# Side-chain replacements in a minibinder against a helix-turn-helix protein

The target is a helix-turn-helix domain-containing protein. Its binding site spans helices and connecting loops, where positively charged side chains surround small hydrophobic patches.

Target sequence: MREDYSGYSVPDIVRMFGERFKDYRLRANLTQKEVAEAAGLSVLTIHRFENGTAKNISLSTFLLLLKSVGSINDLNDLMPEQPESPYLYKENHQKAQRVRHKRL

The binder has 69 residues and meets this site with two helices.

Starting sequence: SEELREFLASFEKDLEEDVGYTIGEARSEVAATGSEAERREIRAQAAERIEKYEESSAEVVRLYLKEQQ

The predicted pose of the binder on its target:
């Protein structure tokens, strides 16, 4: 189901994502300690994020958490790379690079 | 203190939820399995995961108390 986030405050969204991360971690069969070790974070950081008492979370911490549960590639759905400007392309529609940069 | 009580409540809730998830998954797997040997293995793996959750929770408590210094 598609969630409508426009009705929530940013702190509420952070709390919701902490609870959601817990579901991702449990489905990966990981303890908070194991996530902390994989991400290079304090286990207390994980606990506070998951239980809704984190004051904030940095972007780098959030990315490390996604990586620790095997979900880093979900960024392709969150912030997909924009198509190149048509003013910069000489080939109008034939330049179909489905995978832009990756090979690793 | 009120802060300590809130922390302990969050710790207990986290541990209960982690353990409850593990038990629920084990029940689902056991119900889907016809072999008693496989059911025994599923239960043993669940017990091992629960021990790991308890160890993880103990570290959270330890670090919280250290931070309060």
């Amino acid at each position: 189901m598609r969630e409508d986030y426009s009705g929530y405050s940013v702190p509420d969204i952070v709390r919701m994502f902490g609870e959601r991360f817990k579901d991702y971690r449990l489905r990966a069969n990981l303890t908070q300690k194991e996530v902390a070790e994989a991400a290079g974070l304090s286990v207390l950081t994980i606990h506070r994020f998951e239980n809704g008492t984190a004051k904030n979370i940095s972007l780098s911490t959030f990315l490390l958490l996604l990586k620790s549960v095997g979900s880093i590639n979900d960024l392709n759905d969150l912030m997909p790379e924009q198509p190149e400007s048509p003013y910069l392309y000489k080939e109008n529609h034939q330049k179909a690079q489905r995978v832009r940069h990756k090979r690793l | 203190s009120e802060e300590l009580r809130e922390f302990l409540a969050s710790f207990e809730k986290d541990l209960e939820e982690d353990v409850g998830y593990t038990i629920g998954e084990a029940r689902s797997e056991v119900a889907a399995t016809g072999s008693e040997a496989e059911r025994r293995e599923i239960r043993a793996q669940a017990a091992e995961r629960i021990e790991k959750y308890e160890e993880s929770s103990a570290e959270v408590v330890r670090l919280y108390l250290k931070e309060q210094q």

All structures and binding effects here are computational predictions, with no experimental measurement behind them. Each candidate is made from the best design so far, called the reference, and compared with it.

## Val60→Phe

Binder Val60, on helix 2, rests against target Val43 and His47. Introduced into the binder, Val60→Phe gives a predicted affinity that is compromised. No reliable bound arrangement emerges, so crowding by the larger ring is only a possible explanation.

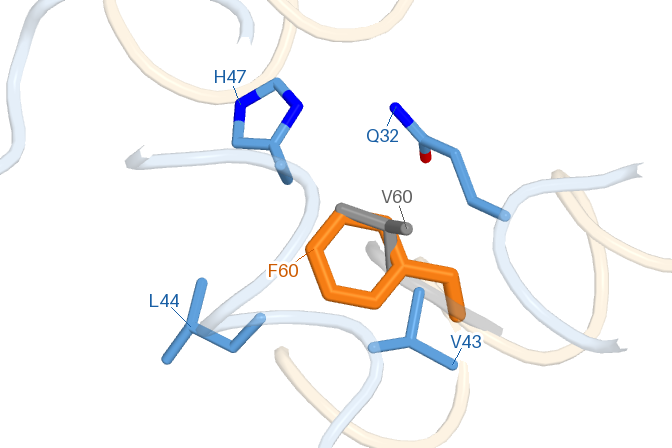
Val60→Phe near target Val43, Leu44 and His47, with the old side chain gray, the new one orange and target residues blue. Only one of the repeated predictions is pictured each time, with dashes for its possible hydrogen bonds; the text goes by what most predictions agree on, which may be fewer bonds.

## Asp14→Glu

On helix 1, binder Asp14 forms a salt bridge with target Lys22, and both packs against and hydrogen-bonds to His47. Asp14→Glu is predicted to be roughly neutral for binding and is not kept. Glutamate makes a backbone hydrogen bond with target Lys22 and a hydrogen bond to Gln32, but approaches the like-charged Glu50. Gains and losses may cancel.

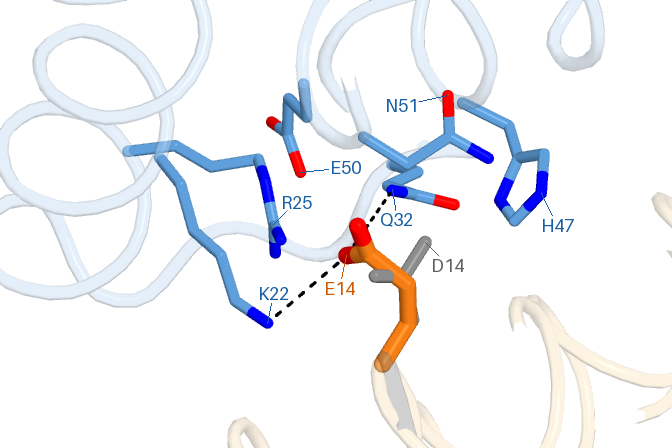
Asp14→Glu among target Lys22, Gln32, His47 and Glu50.

## Asp14→Thr

Asp14→Thr puts a small, uncharged polar residue in place of the same partner of target Lys22 and His47. Modeling suggests that the binder gains affinity, and this candidate becomes the reference. Threonine only grazes target Lys22, Arg25, Gln32 and His47, so contacts do not explain the gain.

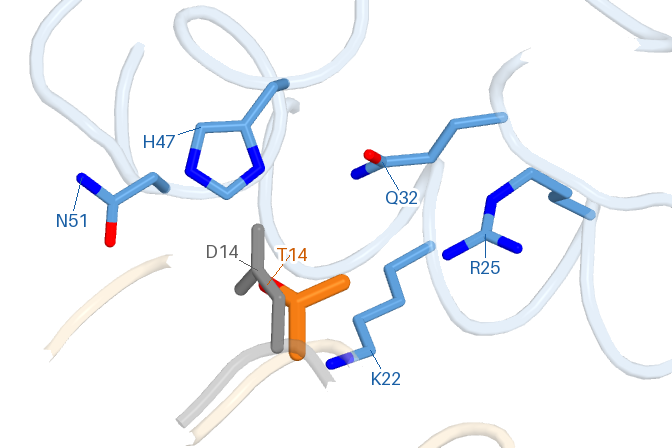
Asp14→Thr among target Lys22, Arg25, Gln32 and His47.

## Glu59→Val

Binder Glu59, on helix 2, lies against target Val43 and Lys33, forming a salt bridge with the latter. The model output for Glu59→Val is essentially unaltered binding, so the reference stands. Valine still touches Lys33, while binder Ser10 and Tyr21 pick up target Asn51 and Arg27, respectively. The salt bridge appears dispensable.

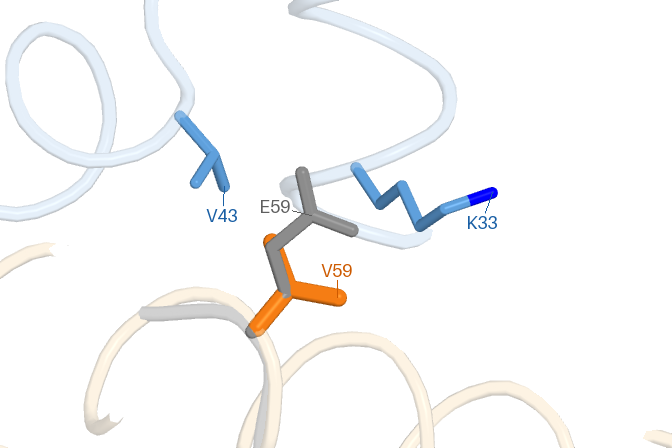
Glu59→Val beside target Lys33 and Val43.

## Thr14→Ile

Binder Thr14 has only marginal contact with target Lys22, Arg25, Gln32 and His47. Thr14→Ile gives a computed affinity that is severely compromised. Isoleucine packs against Lys22 and His47 and makes a backbone hydrogen bond with Lys22. Despite the added contact, a larger nonpolar group may suit these polar surroundings poorly.

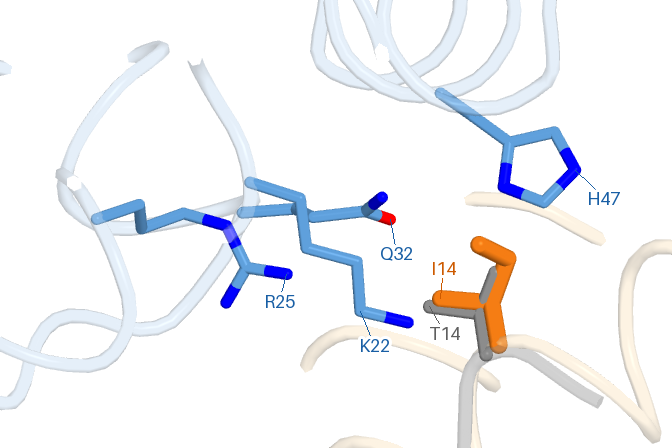
Thr14→Ile among target Lys22, Arg25, Gln32 and His47.

## Lys13→Phe

Binder Lys13, on helix 1, just brushes target Lys22. Applied to this binder, Lys13→Phe is predicted to be detrimental to binding. Phenylalanine makes equally little contact, leaving no clear cause at the interface.

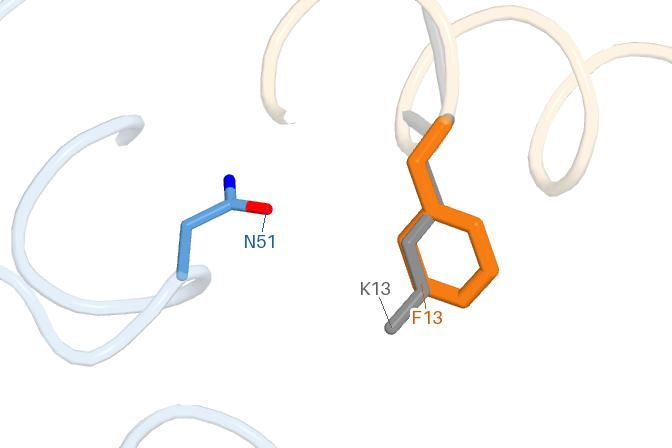
Lys13→Phe with target Asn51.

## Glu67→Phe

Near the end of helix 2, binder Glu67 leans on target Leu44 and forms a salt bridge with Arg48. Modeling suggests that, upon Glu67→Phe, the binder loses affinity. The ring scarcely reaches Leu44 and cannot pair with the arginine's charge, which probably accounts for the loss.

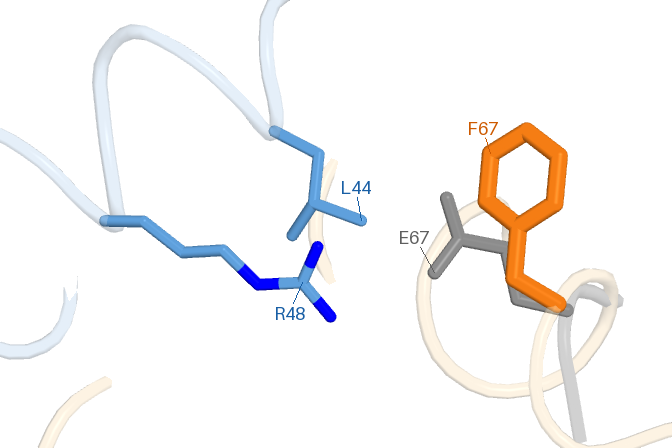
Glu67→Phe beside target Leu44 and Arg48.

## Asp18→Phe

Binder Asp18, on helix 1, forms a salt bridge with target Arg25 and contacts Leu26. The model output for Asp18→Phe is greatly impaired binding. The binder cannot be placed with confidence, so its new contacts are unknown. Losing the charge pair while adding bulk is a plausible cause.

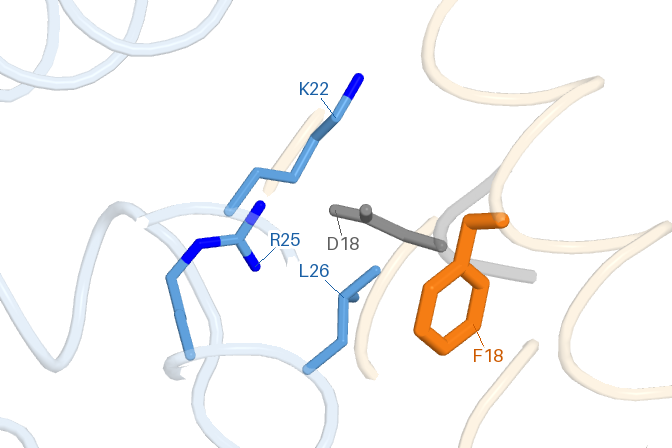
Asp18→Phe near target Lys22, Arg25 and Leu26.

## Glu67→Ile

The reference still has Glu67 against target Leu44 and paired with Arg48. Introduced here, Glu67→Ile gives a lower predicted affinity. Isoleucine only skims Leu44, although binder Ser10 gains contact with target Asn51. Two differently shaped hydrophobic residues now fare alike, suggesting that the negative charge matters.

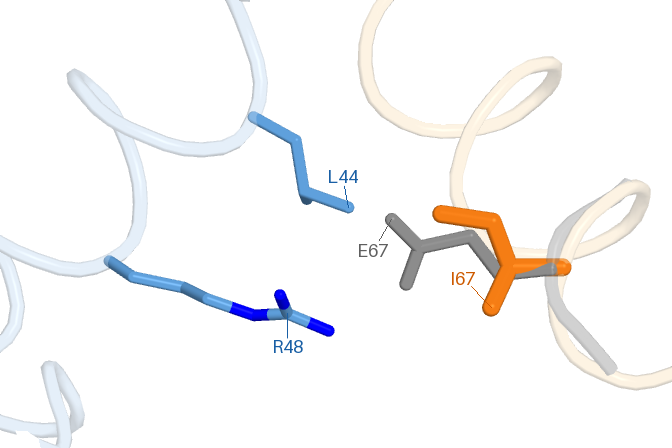
Glu67→Ile beside target Leu44 and Arg48.

## Tyr53→Thr

Binder Tyr53, on helix 2, packs against target Leu26 and Thr31. Tyr53→Thr is predicted to be strongly beneficial for binding, and it joins Thr14 in the reference.

Thr53 hardly contacts target Thr31, and binder Ser56 loses both its packing against Thr31 and its hydrogen bond to the Gln32 backbone. On helix 1, however, Ser10 now touches target Asn51, and Thr14 hydrogen-bonds to that residue. Removing the bulky ring may let the two helices settle more favorably on the site.

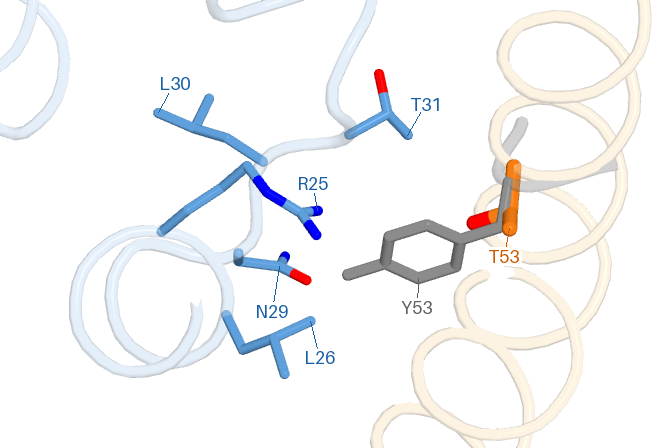
Tyr53→Thr near target Leu26, Asn29 and Thr31.

## Thr14→Trp

In this reference, binder Thr14 rests on target His47 and hydrogen-bonds to Asn51. Modeling suggests that, upon Thr14→Trp, the binder loses a great deal of affinity. Tryptophan still meets His47, but the binder shifts. Its Ser10 loses the hydrogen bond to His47 and the contact with Asn51, and its Asp18 leaves target Leu26. The indole seems too large for the existing fit.

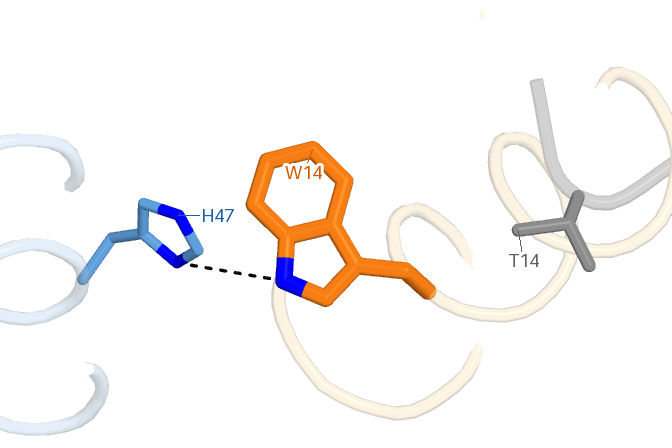
Thr14→Trp beside target His47, with the old binder overlaid on the new pose.

## Phe11→Val

Binder Phe11, on helix 1, makes only glancing contact with target His47. The model output for Phe11→Val is improved binding, and the replacement is carried forward. Valine packs against His47 and binder Phe7 gains target Leu44. Meanwhile, binder Ser10 and Thr14 lose their Asn51 contacts, and Thr14 its packing with His47. The smaller side chain may let this end of the helix sit closer.

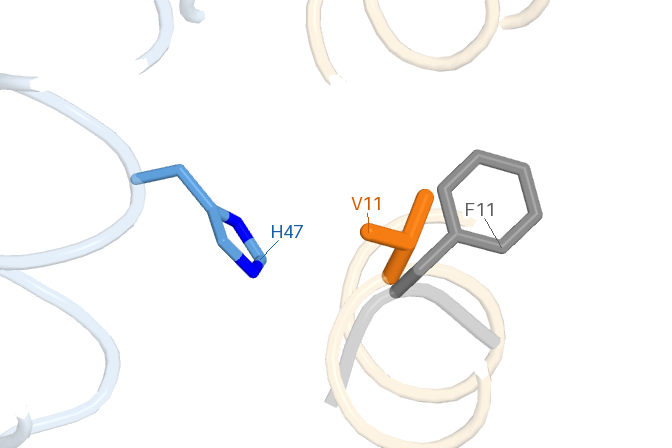
Phe11→Val beside target His47.

## Lys52→Arg

Binder Lys52, on helix 2, is barely within reach of target Thr31 and Glu34. Lys52→Arg gives a predicted affinity that is conserved, and the reference is unchanged. Arginine forms a salt bridge with Glu34, which perhaps adds little because binder Arg49 already pairs with that residue in the reference.

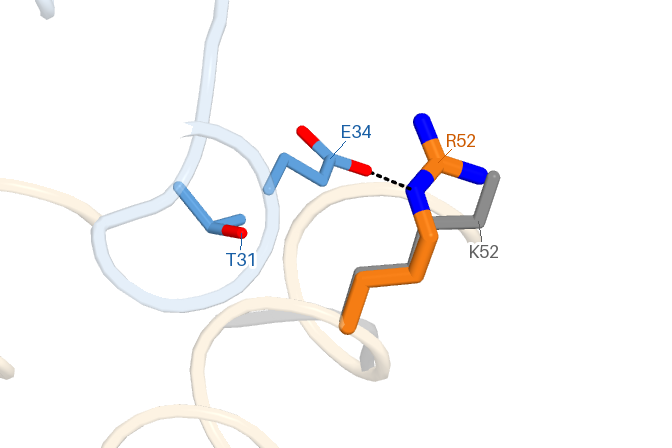
Lys52→Arg near target Thr31 and Glu34.

## Lys52→Ala

Lys52→Ala trims the same lysine, at the fringe of target Thr31 and Glu34, to a methyl group. It is predicted to be neutral for binding and is not adopted. Alanine likewise only grazes both residues. With long and short side chains faring alike, this position appears to contribute little.

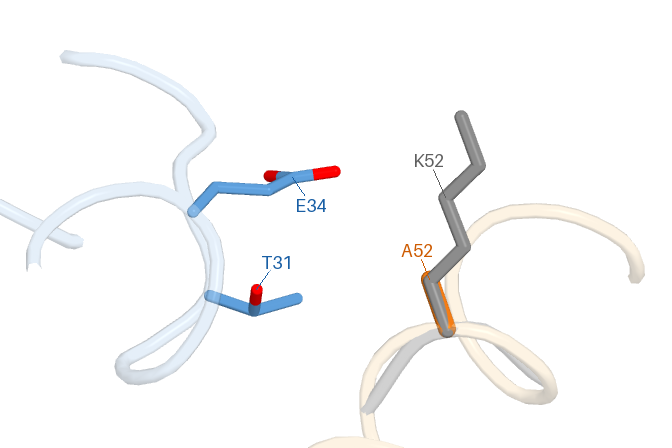
Lys52→Ala near target Thr31 and Glu34.

## Ser28→Glu

Binder Ser28, on helix 1, has no persistent contact with the target. Modeling suggests that, upon Ser28→Glu, the binder retains its affinity, and the reference stays. Glutamate finds no partner either, probably being too distant for its charge to matter.

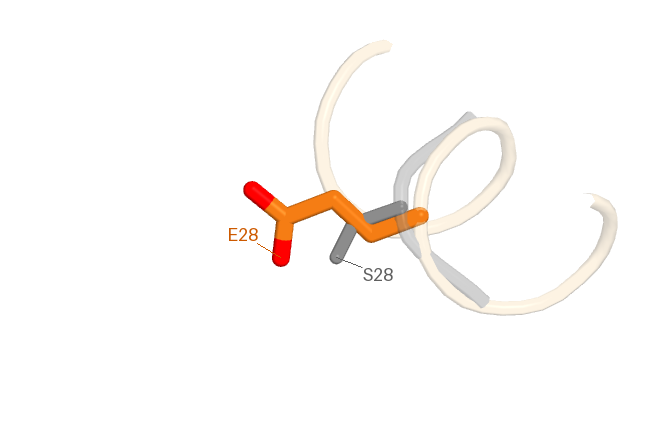
Ser28→Glu, with no target residue near enough to draw.

## Arg49→Trp

Binder Arg49, on helix 2, hydrogen-bonds to the backbone of target Asn29 and forms a salt bridge with Glu34. The model output for Arg49→Trp is impaired binding. Tryptophan lies along the target loop at Asn29, Leu30 and Thr31, and binder Lys52 takes over the Glu34 pairing. These contacts apparently do not make up for arginine's polar interactions.

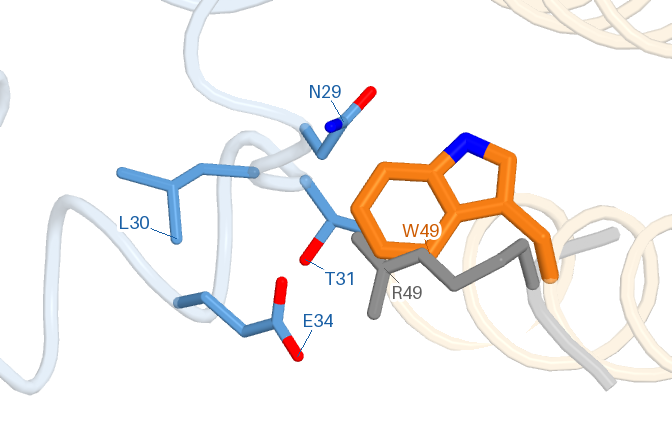
Arg49→Trp near target Asn29, Leu30, Thr31 and Glu34.

## Leu63→Met

Binder Leu63, on helix 2, sits against target Leu44. Leu63→Met gives a computed affinity that is about the same, so leucine stays. Methionine touches both target Val43 and Leu44, binder Tyr64 reaches Leu44, and binder Ser56 regains target Thr31 and the Gln32 backbone. Despite the extra contacts, either hydrophobic side chain seems sufficient.

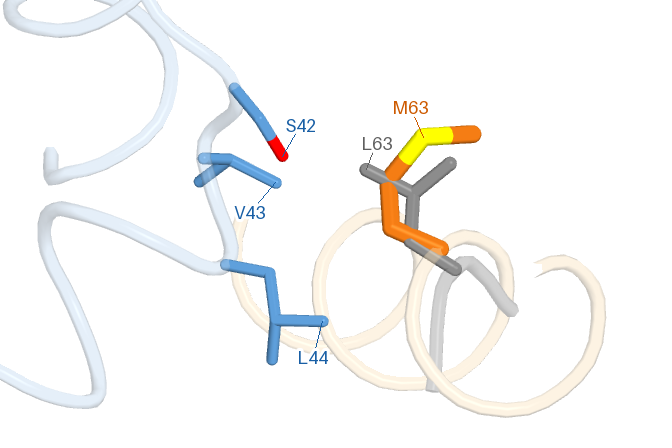
Leu63→Met beside target Ser42, Val43 and Leu44.

## The resulting design

The best design in the series combines Phe11→Val, Asp14→Thr and Tyr53→Thr. Its predicted binding is far better than that of the starting design, and its interface is modeled with confidence.

Final sequence: SEELREFLASVEKTLEEDVGYTIGEARSEVAATGSEAERREIRAQAAERIEKTEESSAEVVRLYLKEQQ

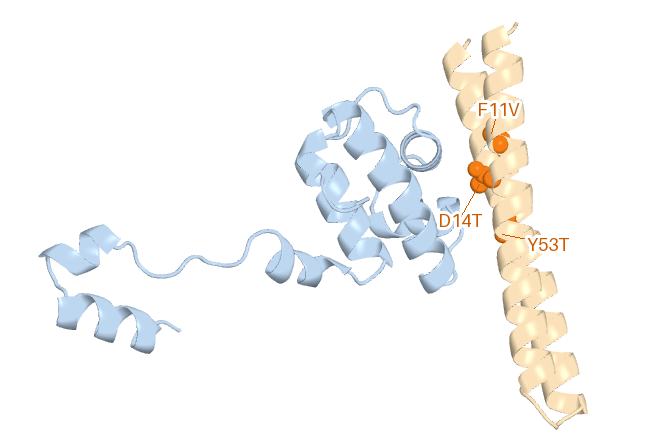
The final complex, with the target pale blue, the binder pale orange and side chains that differ from the start as orange spheres.

## What the target wants from a binder

The predictions favor complementary charges around compact hydrophobic contacts. Acidic residues at binder positions 18 and 67 pair with target Arg25 and Arg48, while arginine at 49 engages target Glu34 and the Asn29 backbone. Every hydrophobic replacement tried at these three positions lowers predicted affinity.

Binder Val11 and Val60 cover target His47, with Val60 also meeting Val43, and both positions favor valine over phenylalanine. Binder Phe7 and Leu63 cover target Leu44, and methionine also serves at 63. Binder Ser10, Glu17, Tyr21 and Ser56 contact target His47, Lys22, Leu26 and Lys33, respectively, though no replacement tests their importance.

Small, polar threonine is the preferred residue among those tried at binder positions 14 and 53, whereas positions 28, 52 and 59 tolerate the changes made. The predictions argue against aromatic rings at 11, 13, 53 and 60 and against large hydrophobic residues at 14, even when they add contact with the target.